# Side-chain substitutions in a nanobody directed at ThiS

The starting design was a 117-residue nanobody modelled against the sulfur carrier protein ThiS from an uncultured Shewanella species. All structures and binding effects described here were computed, not measured.

Target sequence: MMNENNILEKMIYFNDKAVNIQAQFTLMQLLKQQSIDPLSVALVVNQGVVPRSLWQTQVCQNEDRIDVFTVVAGG

Starting nanobody: QVQLQESGGGLVQAGGSLRLSCKASGITFIPDIMTWYRQAPGKERELVALIASGGRTNTVDSVKGRFTISRDNVQNTVYLEMNNLKPEDTAVYYCNAVDDSTGAQYWGQGTQVTVSS

Predicted complex (target, then binder):
């Protein structure tokens, strides 16, 4: 039997833009959806840096404010 | 055993400057991200600035142009240069270090910054 967990969406703010995501999306799944190389960035969730080792297990919550910062050297 | 210790806080008049330092001891790696946070009375802790091991920095809009984060990997120290201070900057400032590979985070005890009008 299908349950409502896969039907429900959450809304989060990704770099100040509202984005709808599946209810059980992790931070890593969000980065993949947004086509962001996880090795090139740092993530800040609700005013806190989230260590990279947690990205595959930390689930986005409704109305999370997620900011992405480039951490590799640029030109 | 890793410990972070902030220093450089104090009382300063509006328009003044302070330089915060955070020295890591017992550390045998270069933290992937070092961050300054602050918490004013009655408010939630907020991120102020971060710096990656490669030197790239990011600062929040409310302090952009006034605060500069830097790090010295030889001395295992991170700095926050604060200029043109405003009473709204009054808070306890906390240093944080992140190890991406283990998920470990380390926090200092905080240093008080008080900006009088």
């Amino acid at each position: 039997m299908m349950n409502e967990n896969n039907i429900l969406e959450k809304m989060i703010y990704f770099n100040d833009k509202a984005v709808n995501i599946q209810a059980q999306f992790t931070l890593m799944q969000l980065l993949k959806q947004q086509s962001i190389d996880p090795l090139s960035v740092a993530l800040v969730v609700n005013q806190g840096v989230v260590p990279r080792s947690l990205w595959q297990t930390q689930v986005c919550q409704n109305e999370d404010r997620i900011d992405v910062f480039t951490v590799v050297a640029g030109g | 055993q890793v410990q972070l210790q902030e220093s450089g806080g104090g009382l300063v008049q509006a328009g003044g400057s302070l330089r915060l330092s955070c020295k890591a001891s017992g550390i045998t790696f270069i933290p992937d991200i070092m961050t300054w946070y602050r918490q004013a009375p009655g408010k939630e802790r907020e991120l102020v600035a971060l710096i990656a091991s490669g030197g790239r920095t990011n600062t929040v809009d409310s302090v952009k142009g006034r605060f500069t984060i830097s790090r010295d990997n030889v001395q295992n120290t991170v700095y926050l240069e604060m200029n043109n201070l405003k009473p709204e900057d009054t808070a306890v400032y906390y240093c944080n270090a992140v190890d991406d590979s283990t998920g470990a985070q380390y926090w200092g005890q905080g240093t008080q910054v008080t900006v009088s009008s």

Residues are numbered sequentially along each chain, not by an antibody scheme. The nanobody's CDR2 lay along a target strand and the following loop, with Leu50 and Asn58 against the target's Phe69, Ala52 against Val71, and Arg56 against Thr70 and Val71. Its Ile33 (CDR1) and framework residues Tyr37 and Leu47 met the target's Val44 and the Gln47–Val49 loop. In CDR3, Val98 and Gln105 touched the target's Pro51, while Asp100 and Gly103 bonded to the helical segment containing Arg52 and Ser53.

## 1. Asp99→Phe

Asp99→Phe, in CDR3, was predicted to be helpful and became the running best. Both side chains only grazed the target's Pro51, so the contacts did not explain the gain. Replacing a charge with an aromatic ring may have acted on the loop's own conformation.

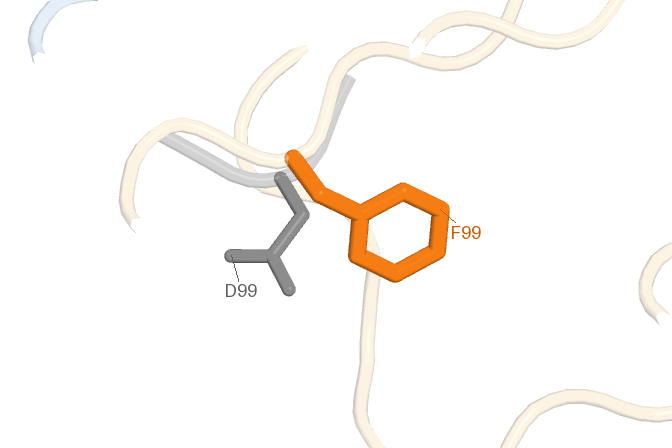
Asp99→Phe, with the old side chain in gray and the new in orange; target residues, blue in the close-ups, are too distant to appear here. In every panel, a dashed line is a polar contact in that particular model; the text follows the consensus of the predictions, so the two can differ.

## 2. Ala52→Met/Arg56→Lys/Asp100→Glu

Computed binding fell sharply with Ala52→Met/Arg56→Lys/Asp100→Glu, which was discarded. No reliable pose emerged. Previously, the binder's Ala52 had rested on the target's Val71, Arg56 had bonded to the Thr70 backbone, and Asp100 had formed a salt bridge with the target's Arg52. Both charges were conserved, so side-chain size or geometry may have mattered, though no single substitution could be blamed.

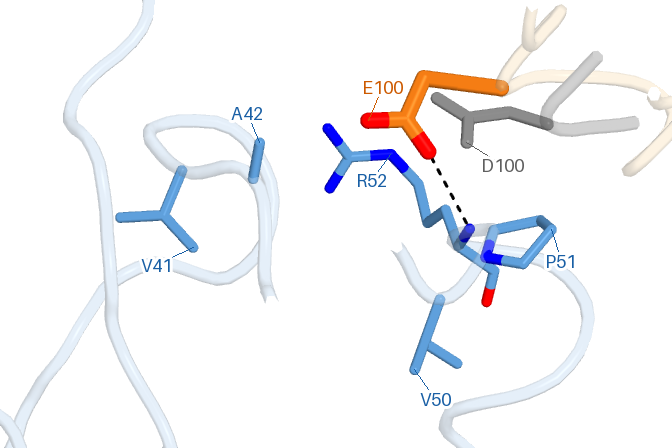
Asp100→Glu, with target residues including Val50, Pro51 and Arg52.

## 3. Thr35→Ile/Leu50→Ile/Arg56→Gln

Thr35→Ile/Leu50→Ile/Arg56→Gln was predicted to destabilize the complex and was not kept. Ile35 in CDR1 made fuller contact with the target's Val49 than threonine had, and Ile50 stayed against Phe69. Gln56 lay against Val71 and Val72 but lacked arginine's hydrogen bond to the Thr70 backbone. The added nonpolar contact was evidently not enough to improve this combination.

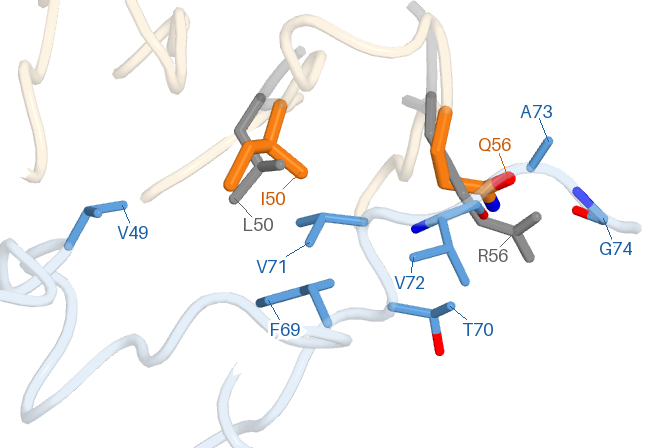
Arg56→Gln and Leu50→Ile, with target Val49 and the stretch from Phe69 to Gly74.

## 4. Leu50→Ile

Leu50→Ile alone lowered predicted affinity greatly, and the running best stood. Leucine had rested against the target's Phe69, whereas this variant could not be placed with confidence. Isoleucine branches closer to the backbone and might fit differently, but it had reached Phe69 in variant 3, so a simple clash was an unconvincing explanation.

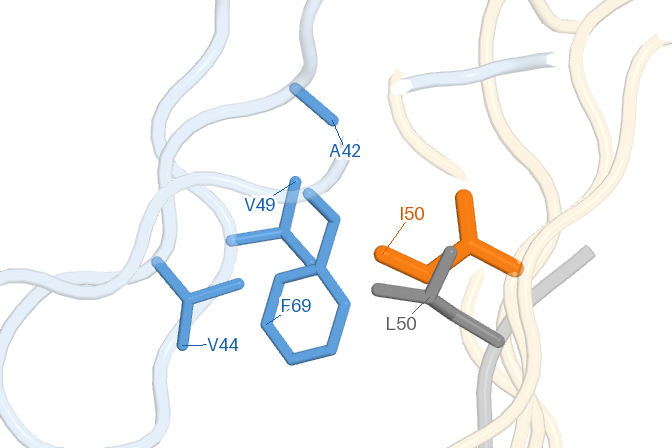
Leu50→Ile, with target Ala42, Val44, Val49 and Phe69.

## 5. Arg56→Phe/Asn58→Gly/Ser101→Asn

Predicted affinity fell with Arg56→Phe/Asn58→Gly/Ser101→Asn, and the variant was set aside. In the running best, both Arg56 and Asn58 hydrogen-bonded to the target's Thr70 backbone; neither replacement did. Phe56 spread across the target's Val41, Ala42 and Phe69–Val71, while Gly58 scarcely reached Phe69. Position 101 remained marginal to the target's Ser53.

Elsewhere, the binder's Thr35 and Leu50 gained contact with Val49 and Ala42, respectively, but its Ala52 left Val71. The large ring may have shifted CDR2, and broader contact did not mean a better predicted complex.

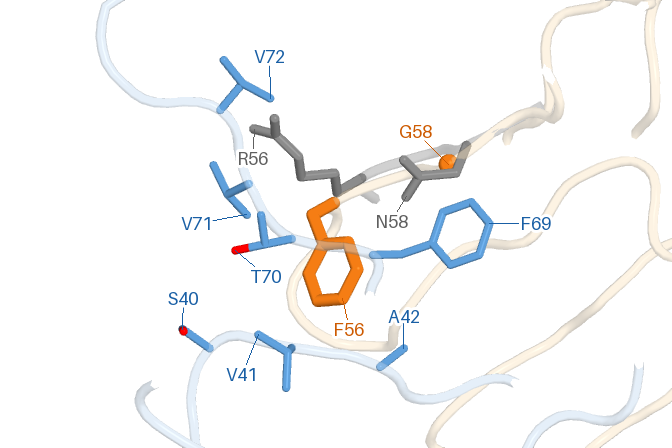
Arg56→Phe and Asn58→Gly, with target Ser40–Ala42 and Phe69–Val72.

## 6. Asn58→Lys

Asn58→Lys was predicted to be harmful and was dropped. Lysine preserved the contact with the target's Phe69 but lost the hydrogen bond to the Thr70 backbone. A long, flexible, charged side chain probably offered little to make up for that bond beside an aromatic surface.

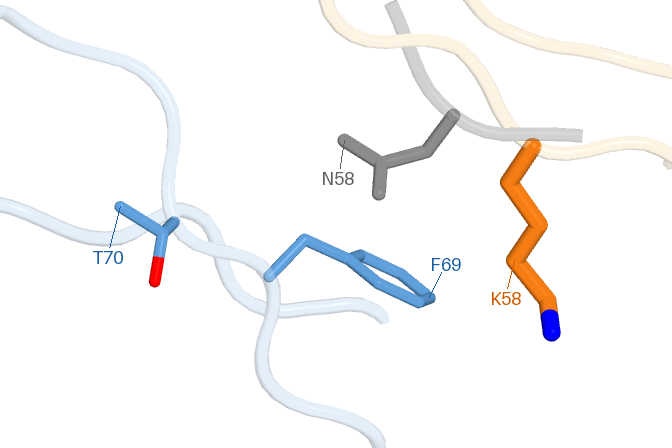
Asn58→Lys, with target Phe69 and Thr70.

## 7. Arg56→Tyr/Asn58→Gln/Ser101→Leu

With Arg56→Tyr/Asn58→Gln/Ser101→Leu, computed binding went down, leaving the running best unchanged. Tyr56 covered the target's Phe69–Val71 and Gln58 still met Phe69, but both hydrogen bonds to Thr70 disappeared. Leu101, like serine, only brushed the target's Ser53. As in variant 5, an aromatic residue at 56 accompanied a decline without being isolated as its cause.

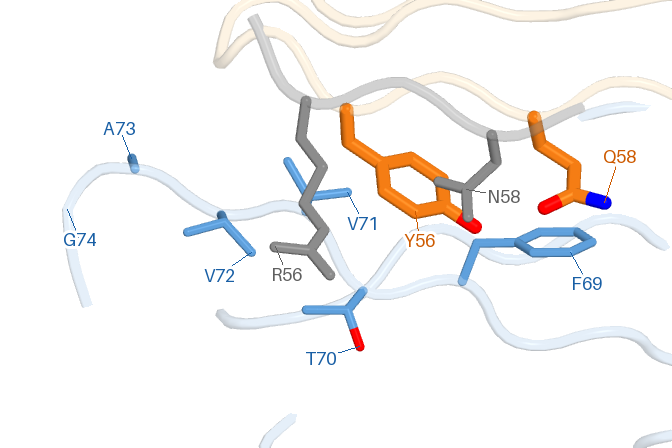
Arg56→Tyr and Asn58→Gln, with the target stretch from Phe69 to Gly74.

## 8. Val98→Tyr/Asp100→Trp/Gly103→Thr

The CDR3 variant Val98→Tyr/Asp100→Trp/Gly103→Thr was predicted to be severely harmful and was rejected. It had no dependable binding pose. Val98 had fitted against the target's Val49 and Pro51, Asp100 had paired with Arg52, and the Gly103 backbone had bonded to Ser53. Enlarging all three while removing the negative charge plausibly disrupted a closely fitted loop.

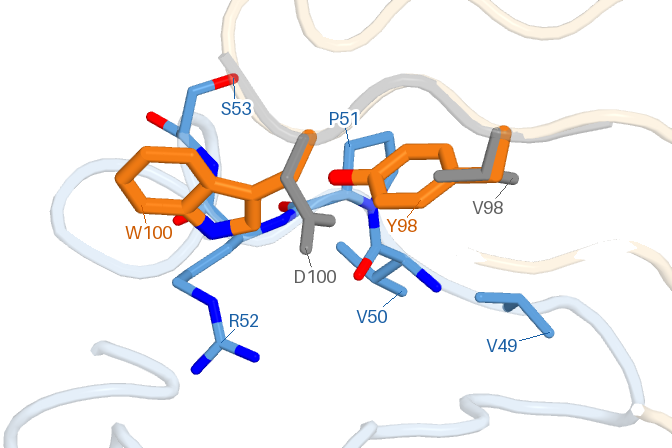
Asp100→Trp and Val98→Tyr, laid onto the earlier design's pose beside target Val49–Ser53.

## 9. Asn58→Asp/Ser101→Ala/Gly103→Asn

Asn58→Asp/Ser101→Ala/Gly103→Asn caused a large fall in predicted affinity and was not carried forward. Its placement was too uncertain to yield contacts. Aspartate cannot ordinarily donate a hydrogen bond as Asn58 may have done to the target's Thr70 backbone. Asparagine at 103 might also have disturbed the backbone bond to the target's Ser53, a residue that Ser101 had hardly touched. These possibilities could not be separated.

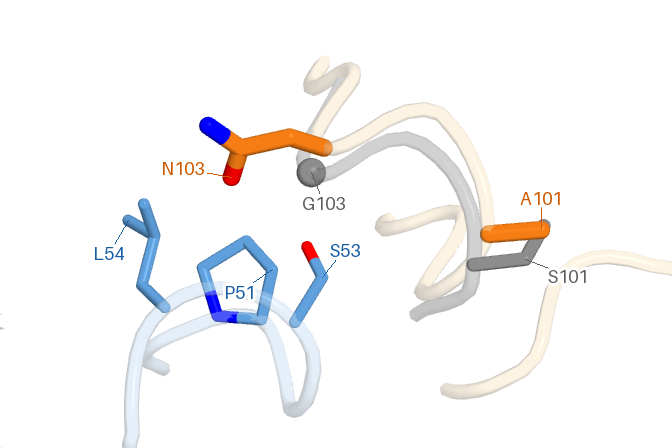
Gly103→Asn and Ser101→Ala, with target Pro51, Ser53 and Leu54.

## 10. Arg56→Val/Asn58→His/Gln105→Ile

Arg56→Val/Asn58→His/Gln105→Ile was predicted to stabilize the complex and became the running best. Val56 lay against the target's Val71 and Val72, and His58 against Phe69. Ile105 in CDR3 rested on Pro51, replacing a glutamine that had bonded to the Val49 backbone in the previous running best. The binder's Tyr37 also moved from the target's Gly48 to Gln47, gaining a hydrogen bond to its backbone.

Both bonds to Thr70 were lost, so they were not indispensable. Compact nonpolar side chains and a ring may have suited the valine, proline and phenylalanine surfaces well enough to compensate, although the credit belonged to the combination.

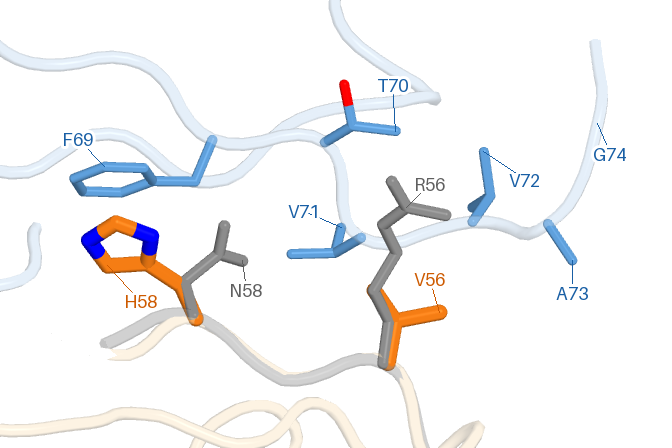
Arg56→Val and Asn58→His, with the target stretch from Phe69 to Gly74.

## 11. Leu50→Ile

On the new running best, Leu50→Ile was predicted to be harmless, leaving computed binding about the same, and was not adopted. Isoleucine met the target's Phe69 just as leucine had. The contrast with variant 4 suggested that tolerance depended on the surrounding residues, or that the earlier loss of pose partly reflected uncertainty in the prediction.

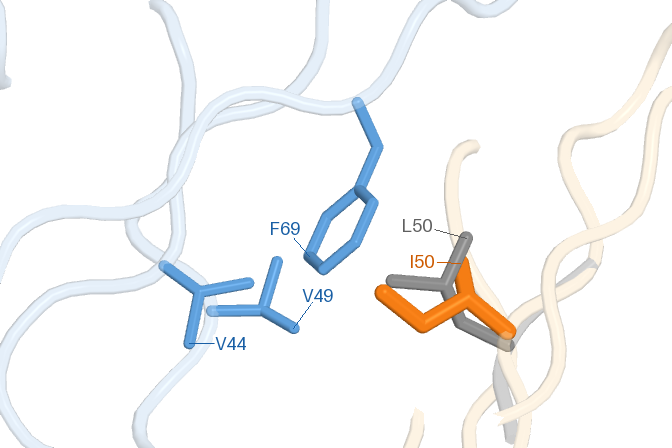
Leu50→Ile, with target Val44, Val49 and Phe69.

## 12. Leu50→Ile/Ser53→Ile/Thr57→Ala

Predicted affinity rose with Leu50→Ile/Ser53→Ile/Thr57→Ala, all in the binder's CDR2, and this variant became the running best. Ile50 kept the contact with the target's Phe69, while positions 53 and 57 had no consistent target contact before or after. However, the binder's Ile33 gained contact with Ala42, and His58 now hydrogen-bonded to Thr70, including its backbone.

Because Leu50→Ile alone had been neutral on the same background, the gain presumably required at least one of the other substitutions. They may have acted indirectly, by adjusting how CDR2 sat.

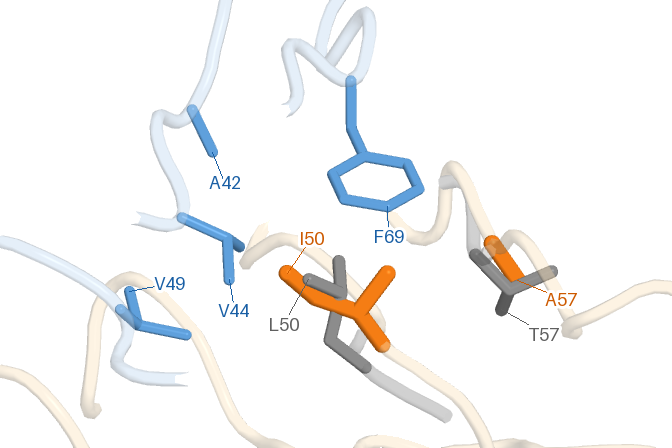
Leu50→Ile and Thr57→Ala, with target Ala42, Val44, Val49 and Phe69.

## 13. Ile33→Thr/Ser101→Ala/Gly103→Asp

Computed binding went down with Ile33→Thr/Ser101→Ala/Gly103→Asp, which was not retained. The smaller, more polar Thr33 kept the target's Val49 but lost Ala42, and Ala101 gave up a slight contact with the target's Ser53. Asp103 touched Pro51 and Leu54 and hydrogen-bonded to Ser53, yet glycine's backbone bond was gone, as was the backbone-to-backbone bond between Asp100 and Ser53. Reduced nonpolar coverage and a displaced CDR3 were both plausible costs.

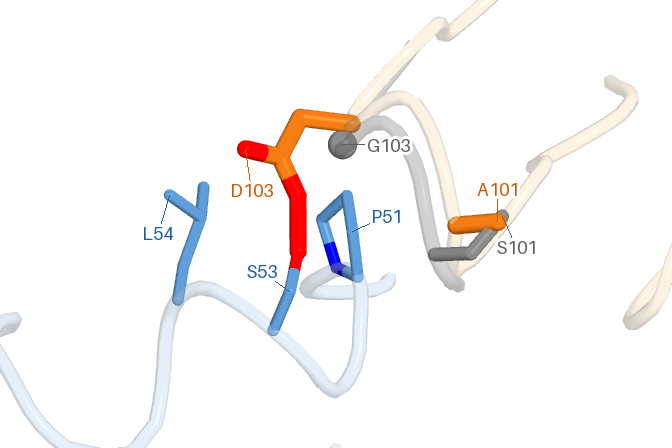
Gly103→Asp and Ser101→Ala, with target Pro51, Ser53 and Leu54.

## 14. Val56→Leu/Asp100→Tyr/Gly103→Arg

Val56→Leu/Asp100→Tyr/Gly103→Arg was predicted to destabilize the complex greatly, so the running best remained. No trustworthy pose was found. Leucine enlarged the residue that had met the target's Val71 and Val72, and tyrosine removed the charge paired with Arg52. Arginine replaced the glycine bonded to Ser53, potentially adding both crowding and repulsion near the target's Arg52.

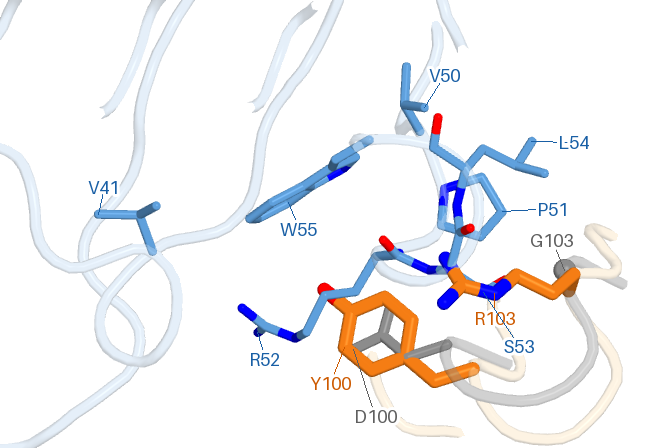
Asp100→Tyr and Gly103→Arg, laid onto the earlier design's pose with target residues including Pro51, Arg52 and Ser53.

## 15. Asp100→Tyr

Asp100→Tyr alone was predicted to be harmful and was discarded. Tyrosine lay against the target's Pro51 and Arg52 and kept one backbone hydrogen bond to Ser53. It lost the salt bridge, the bond to the Arg52 backbone and the backbone-to-backbone bond with Ser53, suggesting that aromatic contact could not replace this polar network. The decline was smaller than in variant 14, implicating one or both of that variant's other substitutions as well.

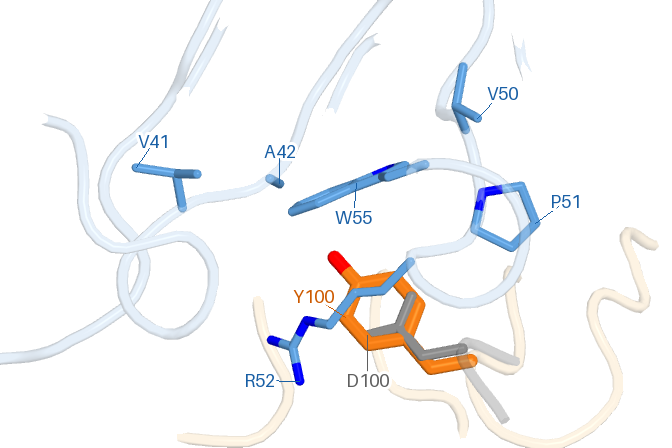
Asp100→Tyr, with target residues including Pro51, Arg52 and Trp55.

## 16. Ile33→Gln/Asp100→Asn/Gly103→Asn

Predicted affinity dropped steeply with Ile33→Gln/Asp100→Asn/Gly103→Asn, which was rejected. The variant could not be positioned reliably. Glutamine put a polar group where Ile33 had covered the target's Ala42 and Val49. Asn100 kept aspartate's size without the charge needed for the Arg52 salt bridge, and Asn103 added a side chain to the residue bonded to Ser53. Any of these could have contributed.

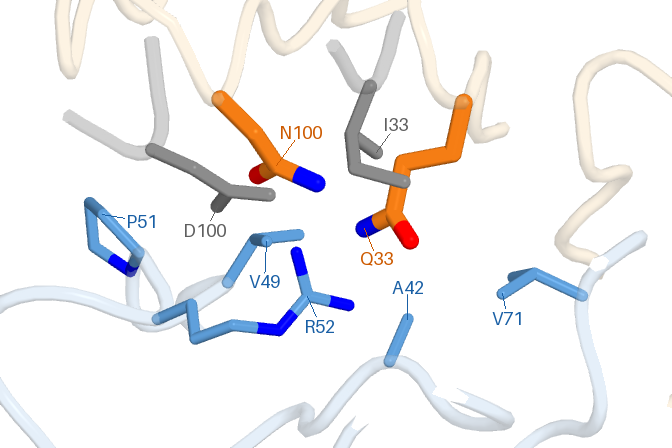
Asp100→Asn and Ile33→Gln, with target Ala42, Val49, Pro51, Arg52 and Val71.

## The final design and the target's preferences

The overall best was variant 12, which carried Leu50→Ile/Ser53→Ile/Arg56→Val/Thr57→Ala/Asn58→His/Asp99→Phe/Gln105→Ile. Its computed binding was far better than that of the starting design, and its interface was predicted with confidence.

Final nanobody: QVQLQESGGGLVQAGGSLRLSCKASGITFIPDIMTWYRQAPGKERELVAIIAIGGVAHTVDSVKGRFTISRDNVQNTVYLEMNNLKPEDTAVYYCNAVFDSTGAIYWGQGTQVTVSS

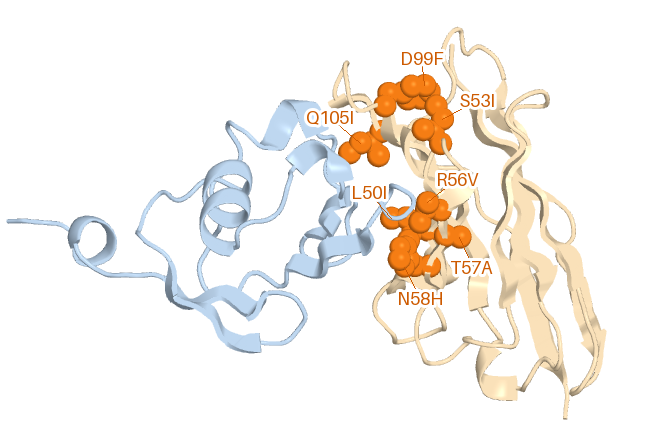
The final complex, with the target in pale blue, the binder in pale orange and side chains differing from the start as orange spheres.

The predictions favored a mostly nonpolar face of modestly sized side chains. The binder's Ile33 covered the target's Ala42 and Val49, Ile50 met Phe69, Ala52 and Val56 met Val71, and Val98 and Ile105 met Pro51. His58 combined a ring against Phe69 with hydrogen bonding to Thr70. Framework residues Tyr37 and Leu47, never varied, held the target's Gln47–Val49 loop and Val44. Phe99, and the set that included Ile53 and Ala57, was favored despite little direct contact from those positions.

At the target's Arg52 and Ser53, the predictions favored a short acidic side chain at binder position 100 and glycine at 103. Every variant that changed either fared worse, although only Asp100→Tyr was tested alone. They also argued against lysine at 58 and, from combined substitutions only, against aromatic residues at 56 and polar residues at 33. Leucine and isoleucine at 50 were interchangeable only once the substitutions of variant 10 were in place.